# Tuning an antibody against ribonuclease VapC

The starting design is an antibody Fv, a pair of heavy and light variable domains, modelled against a largely helical face of the bacterial ribonuclease VapC. All structures and binding changes here are computational predictions, not measurements.

Target sequence: MFVNASAVISIIDGEEDAVVLSARMTQASPIYISPVVIFETVAGLARKRASPMEVAERSVDIFIEQTDAQIIDITAEIGRHAVNAFNTFGRGRHKASLNMGDCFAYACAKAHNMPLLLKGNDFPYTDIEVA

Starting design: VH: QVQLQQSGAEVKKPGESLKISCEASGYTFTSYKIGWVRQMPGKGLEWMGIINLGTGKIRYSPPFQGQVTITADRSITTAYLEWSSLKASDTAMYYCARIGVLSLFDPLDPWGQGTLVTVSS VL: DIQMTQSPDSLAVSLGERATINCESSQTLSHPYFRKDFLAWYQQKPGQPPKLLISWASRRASGVPDRFSGSGSGTSFTLTISSLQAEDVAVYYCQQHLHYPLTFGQGTRLEIK

Modelled complex:
């Protein structure tokens, strides 16, 4: 299962759906993230709490340690998949309105043929299996 | 029903090898971790290490690093604790326990019934 | 490694009275984002494996009587038994689950006075 930044942020910050997302993540193995997910999660948490980046980084490190999340490398091939995802489903091009991070999450999940764990409604308008 | 069934008590001599087992049932084995805990006679609980059954990743507590080997066989939903050469000081009760992923899942629940290992010279 | 220290090492309490067990960690077990303390309490009755009582410092596990409560945050935690019953004779352990290696307190033996 590939886990998008929106899901990781919700779990770490204890948002209202953190329980459901955590339960779904526990039912799946292995758990995968990417360097883009790490960046977006750290940046998102720091912005949301108006906190230093170091504090947000430590929380993401705890998440990775606790879940034993595996990190998928962003290859040139995944980059091309992300461009194709943006062209098809991107903000200003489709009602799914995917941002750059979403396009990379889509690309990683698609390239590795795995379901995607996320929060929100962006991906139901795409062809990816939502976990 | 979630259960961890451990192998039976062992009586061994110093220098012998041993592999004890923890068989899981009633849940998705690869969605959780299995941890091992030592309890020396009359003493408290000591964390030995953990295996993630989904990834195969193993983490040892420093005193046990290089002293034991934790493995698993997913095909029979079983975790193992192994010594290549037992010492008299390895005489203890050994528990396995299931550990959940981060958030609302309890860290060590359930526990196996324990395996008593006696190493006498 | 995070060291866990319990007090007292042993405790004798009369039936129906309040028992209090303390646990201190060498590092904070709380995190501002998670909004939880990564501390668990276990009960081990004679001849039995340990049993989870409390997770996340204060959350009772399923089937645990409400006379058991956990409190505290950061580095200082307390297990309270509000009205001691005969079946509560056991050794109690605290345990941190924030960082590997996971670590236990040395245990507190509880007896009936």
């Amino acid at each position: 299962m590939f886990v998008n930044a929106s899901a990781v942020i919700s779990i770490i910050d204890g948002e209202e759906d953190a329980v459901v997302l955590s339960a779904r993540m526990t039912q799946a193995s292995p758990i995968y993230i990417s360097p883009v997910v790490i960046f977006e999660t750290v940046a998102g948490l720091a912005r949301k709490r108006a906190s230093p980046m170091e504090v947000a980084e430590r929380s993401v490190d705890i998440f990775i340690e606790q879940t034993d999340a595996q990190i998928i490398d962003i290859t040139a091939e995944i980059g091309r998949h992300a461009v194709n995802a943006f062209n098809t489903f991107g903000r200003g091009r489709h009602k799914a309105s995917l941002n750059m991070g979403d396009c990379f999450a889509y690309a990683c999940a698609k390239a590795h043929n795995m379901p995607l764990l996320l929060k929100g409604n962006d991906f139901p308008y795409t062809d990816i299996e939502v976990a | 029903q979630v259960q961890l069934q451990q192998s039976g008590a062992e009586v061994k001599k110093p220098g012998e090898s041993l592999k004890i087992s923890c068989e899981a049932s009633g849940y998705t084995f690869t969605s959780y971790k299995i941890g091992w805990v030592r309890q020396m006679p009359g003493k408290g609980l000591e964390w030995m290490g953990i295996i993630n059954l989904g990834t195969g990743k193993i983490r040892y507590s420093p005193p046990f690093q290089g002293q034991v080997t934790i493995t698993a066989d997913r095909s029979i939903t079983t975790a193992y604790l192994e010594w290549s050469s037992l010492k008299a000081s390895d005489t203890a009760m050994y528990y396995c326990a299931r550990i959940g992923v981060l958030s609302l899942f309890d860290p060590l629940d359930p526990w196996g019934q324990g395996t008593l290992v006696t190493v006498s010279s | 490694d995070i060291q866990m220290t319990q007090s007292p090492d042993s405790l004798a309490v009369s039936l129906g009275e309040r028992a209090t067990i303390n646990c201190e960690s060498s590092q904070t077990l709380s995190h501002p984002y998670f909004r939880k303390d990564f501390l668990a309490w276990y009960q081990q009755k004679p001849g039995q494996p340990p049993k989870l009582l409390i997770s996340w410092a204060s959350r009772r596990a399923s089937g645990v009587p409400d006379r058991f409560s956990g409190s505290g945050s950061g580095t200082s935690f307390t297990l309270t038994i509000s009205s001691l019953q005969a079946e509560d004779v056991a050794v109690y352990y605290c345990q941190q689950h924030l960082h590997y290696p996971l670590t236990f307190g040395q245990g507190t033996r509880l007896e009936i006075k």

Numbering runs sequentially along each chain. Antibody residues are labelled heavy or light.

The heavy chain gathers around target Asp68, with salt bridges from heavy Lys33 and Arg59 and a hydrogen bond from heavy Asn52. The light chain's first binding loop, CDR-L1, lays its Tyr33 and Phe34 across a patch that includes target Ile12, Leu45, Val55 and Ile62. The backbone of CDR-L3 hydrogen-bonds to target Gln66.

Each mutant is built on and compared with the baseline, the best design so far.

## 1. Heavy Ser31→Asn + heavy Val101→Ile + light Arg35→Pro

This mutant is predicted to weaken binding and is dropped. In the baseline, heavy Ser31 and light Arg35 hydrogen-bond to the target backbone at Thr26 and Asp13 respectively, while heavy Val101 rests against target Thr67. Proline cannot replace arginine's hydrogen bond, but the mutant has no reliable modelled position, and no single mutation can be blamed.

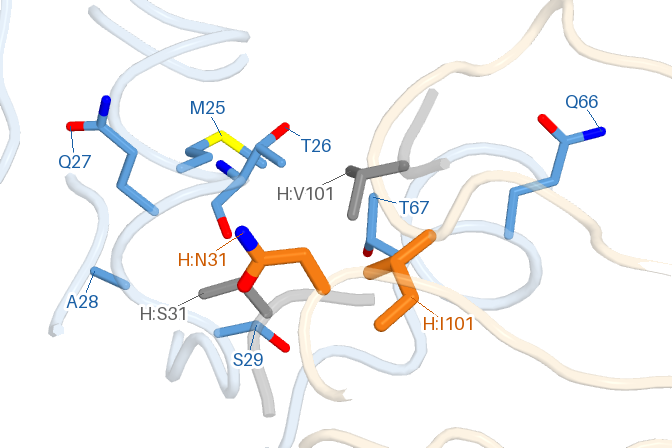
Heavy Ser31→Asn and Val101→Ile near target Thr26 and Thr67, with old side chains gray, new ones orange and target residues blue. Each close-up shows one of several predicted models, with close polar atoms joined by dashes; the text counts only contacts that most of the models share.

## 2. Heavy Lys33→Thr

Threonine here is predicted to weaken binding sharply, so lysine stays. This CDR-H1 lysine forms a salt bridge with target Asp68 and a hydrogen bond to the backbone of target Gln66. Short, uncharged threonine probably cannot do either job, and the antibody can no longer be placed with confidence.

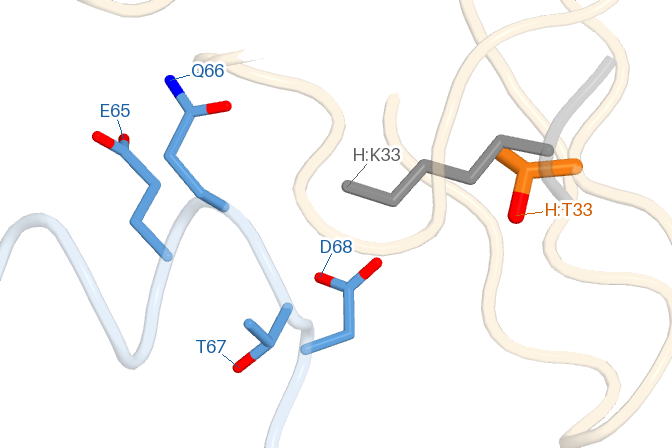
Heavy Lys33→Thr, overlaid on the earlier pose, beside target Gln66 and Asp68.

## 3. Light His31→Asp

This mutation is predicted to strengthen binding greatly, and the mutant becomes the baseline. Histidine simply lies against target Ser59, whereas aspartate hydrogen-bonds to it and also contacts target Ile62. A compact carboxylate is a good partner for a serine hydroxyl, which plausibly explains the gain. Nearby, light Pro32 gains contact with target Val55, and light His99 loses contact with target Ile62.

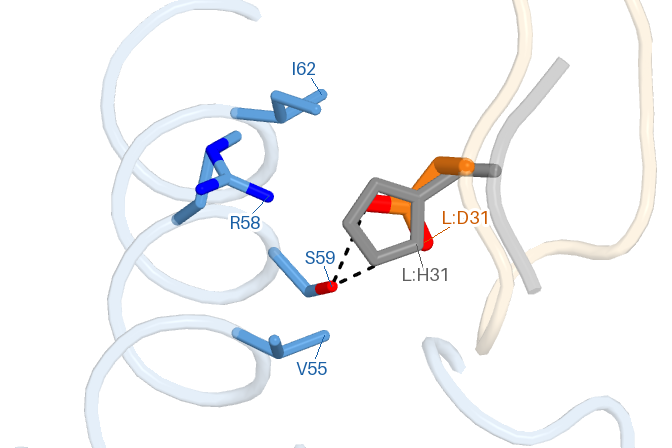
Light His31→Asp beside target Ser59 and Ile62.

## 4. Heavy Leu104→Thr + light Tyr33→Gly + light His99→Asn

Predicted binding is about the same, and the baseline stands. Glycine at light 33 gives up tyrosine's broad contacts, offering just a backbone hydrogen bond to target Ser59. Light Asn99 loses histidine's hydrogen bond to target Glu65, while heavy Thr104 makes new contact with target Val19 and Ser22. Gains may offset losses, or the tyrosine may contribute less than its footprint suggests.

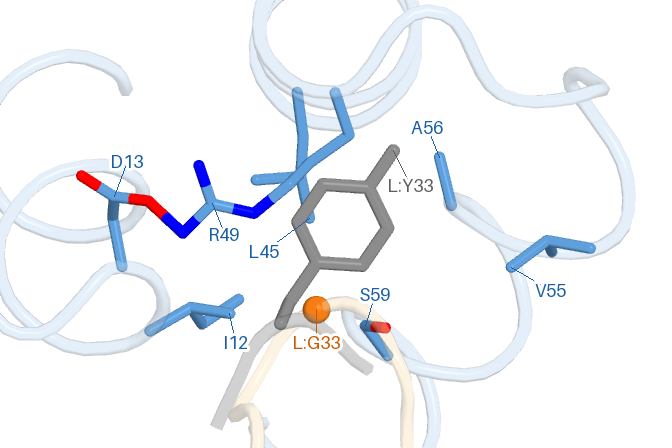
Light Tyr33→Gly among target Leu45, Arg49, Val55 and Ser59.

## 5. Heavy Ser31→Ala

Alanine leaves predicted binding essentially unchanged and is not kept. Removing the hydroxyl removes the hydrogen bond to the backbone of target Thr26, leaving only glancing contact with target Thr26 and Gln27. That bond seems to be worth little, perhaps because water can satisfy the same groups.

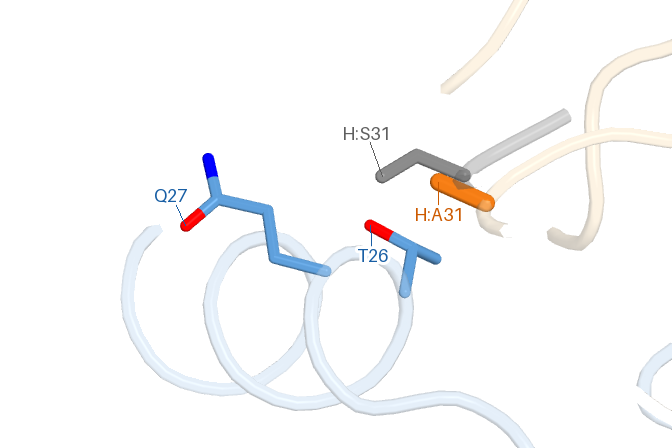
Heavy Ser31→Ala next to target Thr26 and Gln27.

## 6. Heavy Leu102→Pro

This CDR-H3 mutation makes no appreciable difference to predicted binding, so leucine remains. Leucine only grazes target Ser22, and proline is similarly marginal against target Ser22, Ala23 and Thr26. Neither side chain appears to bear much of the interface.

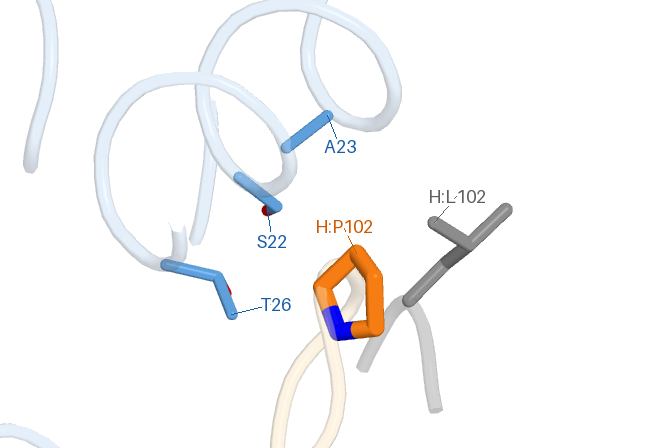
Heavy Leu102→Pro near target Ser22, Ala23 and Thr26.

## 7. Heavy Thr55→Ser

Serine at this CDR-H2 position is predicted to strengthen binding and joins the baseline. Both residues sit against Pro30 in a target loop. Elsewhere, heavy Leu104 picks up target Ala23, and light Pro32 lets go of target Val55. Losing a methyl group may let the antibody settle differently, but the contacts offer no clear explanation.

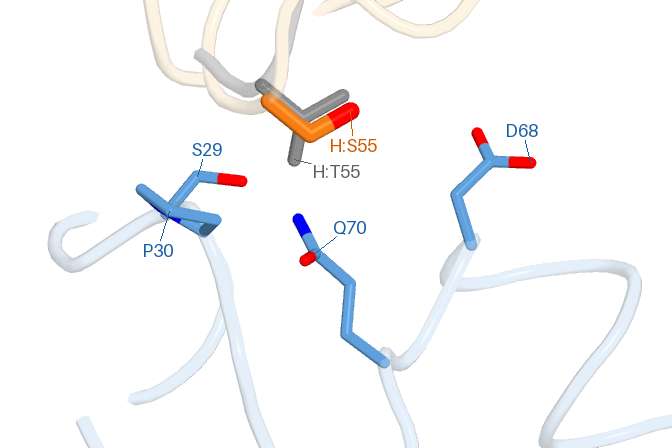
Heavy Thr55→Ser near target Pro30, Asp68 and Gln70.

## 8. Heavy Gly54→His

Histidine is predicted to weaken binding and is discarded. Where glycine only brushes target Ser29 and Pro30, histidine presses against Ser29 and hydrogen-bonds to its backbone. However, heavy Asn52 loses its packing against target Asp68, as does heavy Val101 against target Thr26. The added bulk may buy a local bond at the expense of the wider fit.

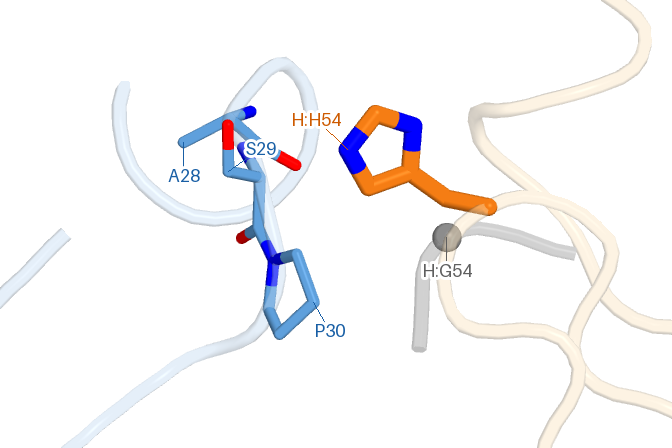
Heavy Gly54→His beside target Ala28, Ser29 and Pro30.

## 9. Light Leu29→Val + light Tyr33→Leu + light Leu102→Phe

Together these mutations are predicted to strengthen binding, and all three are carried forward. Light Leu33 keeps tyrosine's contacts with target Leu45, Arg49, Val55, Ala56 and Ser59, a partly nonpolar surface that should suit leucine. It gives up target Ile12 and tyrosine's hydrogen bonds, but its backbone now bonds to target Arg49.

Light Val29 makes no lasting contact, and light Phe102 only skims target Gln66. Some contacts elsewhere disappear, including the backbone hydrogen bond between light Phe34 and target Ile12. The gain could come from local fit or from loop shape, and cannot be assigned to one mutation.

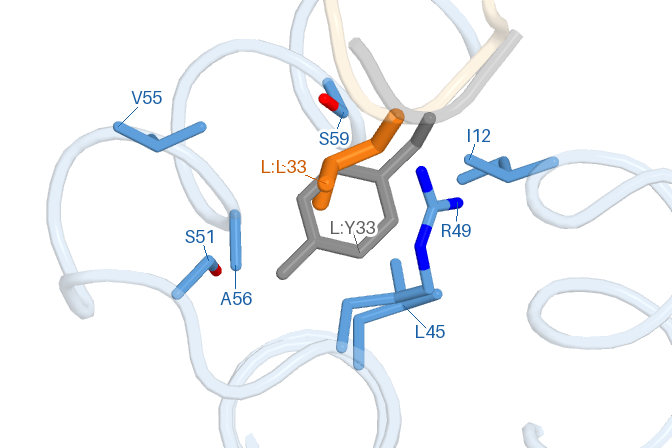
Light Tyr33→Leu among target Leu45, Arg49, Val55 and Ala56.

## 10. Heavy Ser31→Thr + light Phe38→Tyr + light Leu98→Phe

This combination is predicted to weaken binding severely and is set aside. In the baseline, light Leu98 lies against target Ile62 and bonds through its backbone to target Gln66, with light Phe38 at the fringe of both. Heavy Ser31 bonds to the backbone of target Thr26. The larger light-chain residues might crowd their shared site, but without a trustworthy pose the cause remains open.

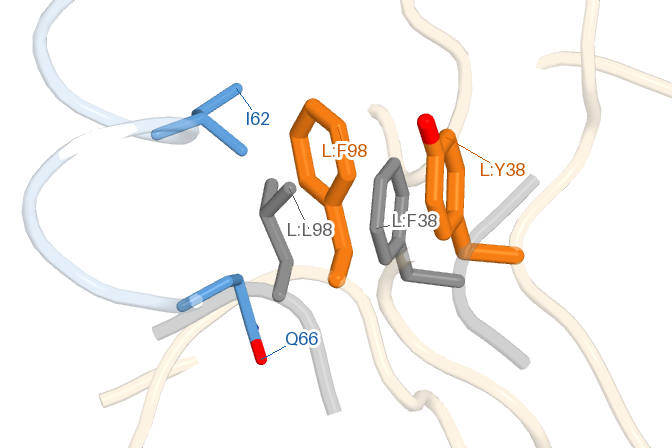
Light Leu98→Phe and Phe38→Tyr near target Ile62 and Gln66.

## 11. Light Phe34→Leu

The swap is predicted to weaken binding, so phenylalanine stays. Its ring spans target Ile12, Ser59, Ile62 and Phe63, while leucine reaches only the isoleucines. Light Ser30 and Asp31 gain a backbone hydrogen bond and a salt bridge, respectively, with target Arg58, but these apparently do not make up for the ring's coverage of this hydrophobic patch.

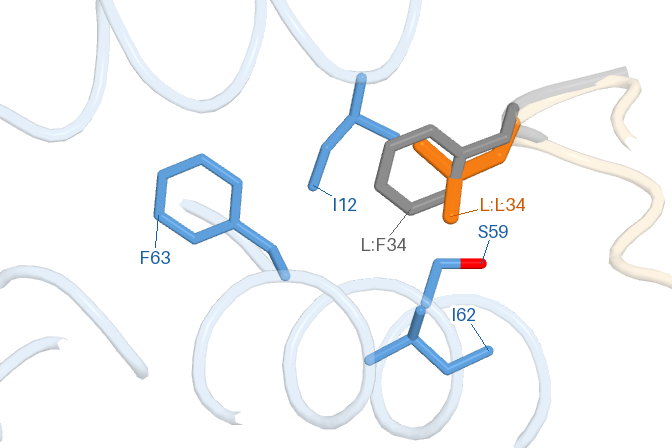
Light Phe34→Leu with target Ile12, Ser59, Ile62 and Phe63.

## 12. Light Tyr100→Asn

Binding is predicted to hold roughly steady, and the baseline keeps tyrosine. Both versions of this CDR-L3 residue form a backbone hydrogen bond to target Glu65. Asparagine exchanges the ring's packing for a side-chain hydrogen bond to the same glutamate, seemingly an even trade.

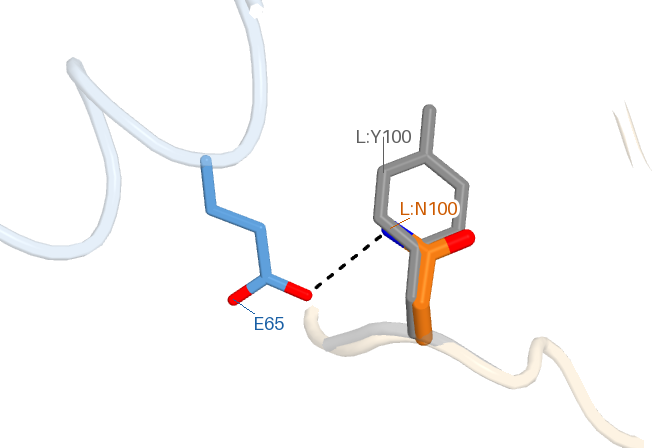
Light Tyr100→Asn beside target Glu65.

## 13. Heavy Asn52→Leu + heavy Val101→Ile + light Leu33→Trp

These mutations are predicted to weaken binding by a wide margin, and none is kept. Heavy Leu52 replaces a hydrogen bond to target Asp68 with nonpolar contact, usually a poor arrangement for a carboxylate. Heavy Ile101 meets target Thr26 as valine does. Light Trp33 reaches target Ile12 but loses the backbone bond to target Arg49. Either lost bond could matter, as could tryptophan's bulk, and this mutant cannot separate them.

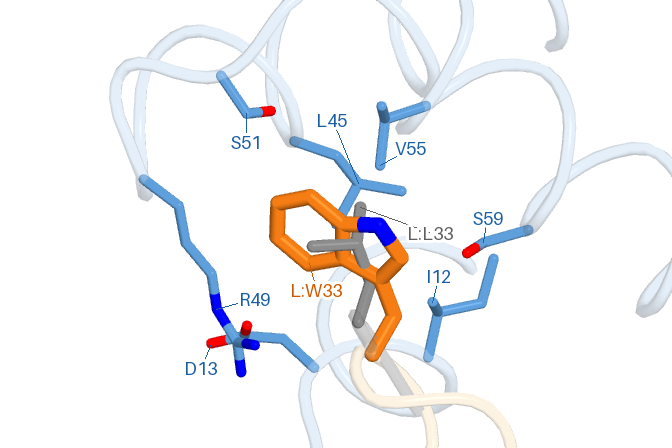
Light Leu33→Trp among target Ile12, Leu45, Arg49 and Val55.

## 14. Light Phe38→Met

Methionine is predicted to weaken binding and is not adopted. Phenylalanine makes only faint contact with target Ile62 and Gln66, and methionine has no steady contact at all. Light Tyr100 also loses its backbone bond to target Glu65, although heavy Leu102 and light His99 gain some packing. The ring may act indirectly, by supporting neighbouring CDR-L3.

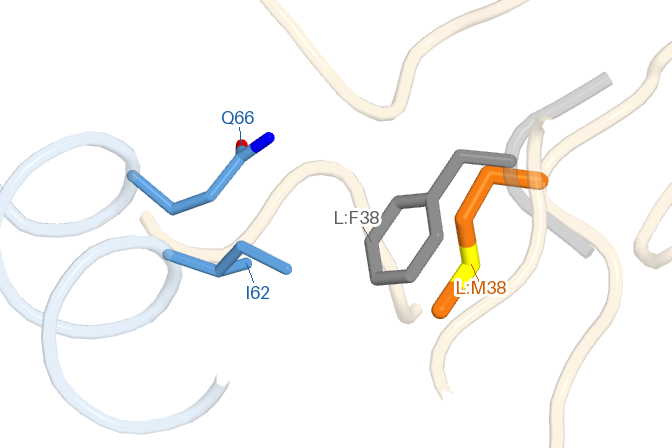
Light Phe38→Met near target Ile62 and Gln66.

## 15. Light Asp31→Thr

This mutation is predicted to weaken binding greatly, so aspartate is retained. Threonine still touches target Ile62 but loses the hydrogen bond to target Ser59. The losses run along the loop: light Pro32 and Leu33 give up backbone bonds to target Arg49, and light Arg35 its bond to the backbone of target Asp13. This suggests that aspartate helps position CDR-L1 as a whole.

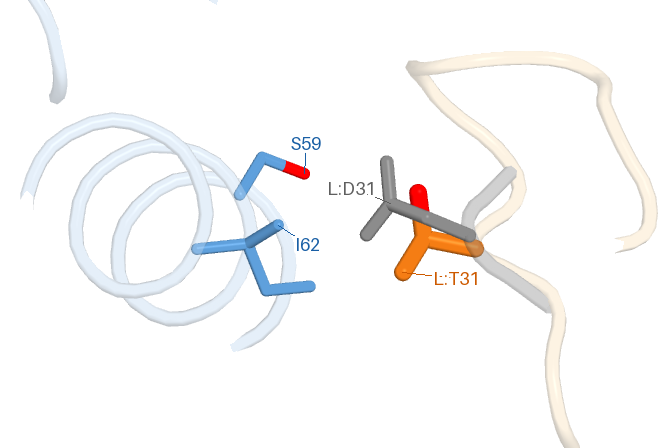
Light Asp31→Thr beside target Ser59 and Ile62.

## The final design

The best design is mutant 9, which carries heavy Thr55→Ser + light Leu29→Val + light His31→Asp + light Tyr33→Leu + light Leu102→Phe. It is predicted to bind far more strongly than the starting design, with a confidently modelled interface.

Final sequence: VH: QVQLQQSGAEVKKPGESLKISCEASGYTFTSYKIGWVRQMPGKGLEWMGIINLGSGKIRYSPPFQGQVTITADRSITTAYLEWSSLKASDTAMYYCARIGVLSLFDPLDPWGQGTLVTVSS VL: DIQMTQSPDSLAVSLGERATINCESSQTVSDPLFRKDFLAWYQQKPGQPPKLLISWASRRASGVPDRFSGSGSGTSFTLTISSLQAEDVAVYYCQQHLHYPFTFGQGTRLEIK

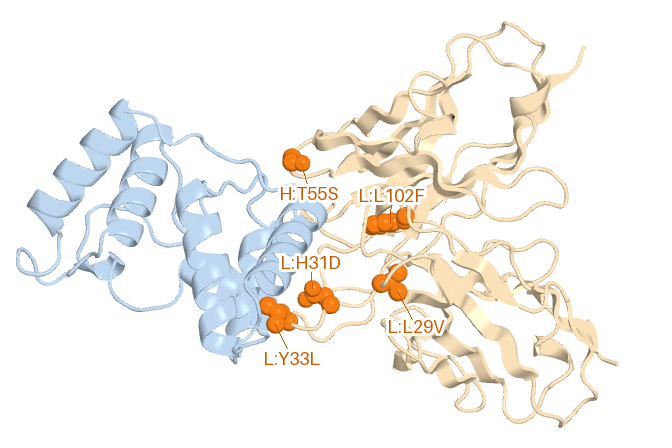
The final complex, with the target pale blue, the antibody pale orange and side chains that differ from the start as orange spheres.

## What VapC wants from a binder

The predictions favor a closely fitted CDR-L1 on the target's helices. They prefer aspartate to histidine or threonine at light 31, facing target Ser59, and an aromatic ring to leucine at light 34, over target Ile12, Ile62 and Phe63. Light 33 does not appear to need a ring: leucine serves in the best design, though it is never tested alone.

Around target Asp68, the favored design offers positive charges and hydrogen-bond donors. The evidence is clearest for heavy Lys33, with heavy Asn52 and Arg59 completing the cluster. Beside target Ser29 and Pro30, the predictions favor small residues, glycine at heavy 54 and serine at heavy 55. CDR-L3 holds target Glu65 and Gln66 largely through its backbone, possibly with support from light Phe38.

Heavy 31, heavy 102 and light 100 each tolerate the single substitution tried. The changes to avoid, on these predictions, are removing the charge at light 31 or heavy 33, adding bulk at heavy 54, and trading the rings at light 34 and 38 for non-aromatic side chains.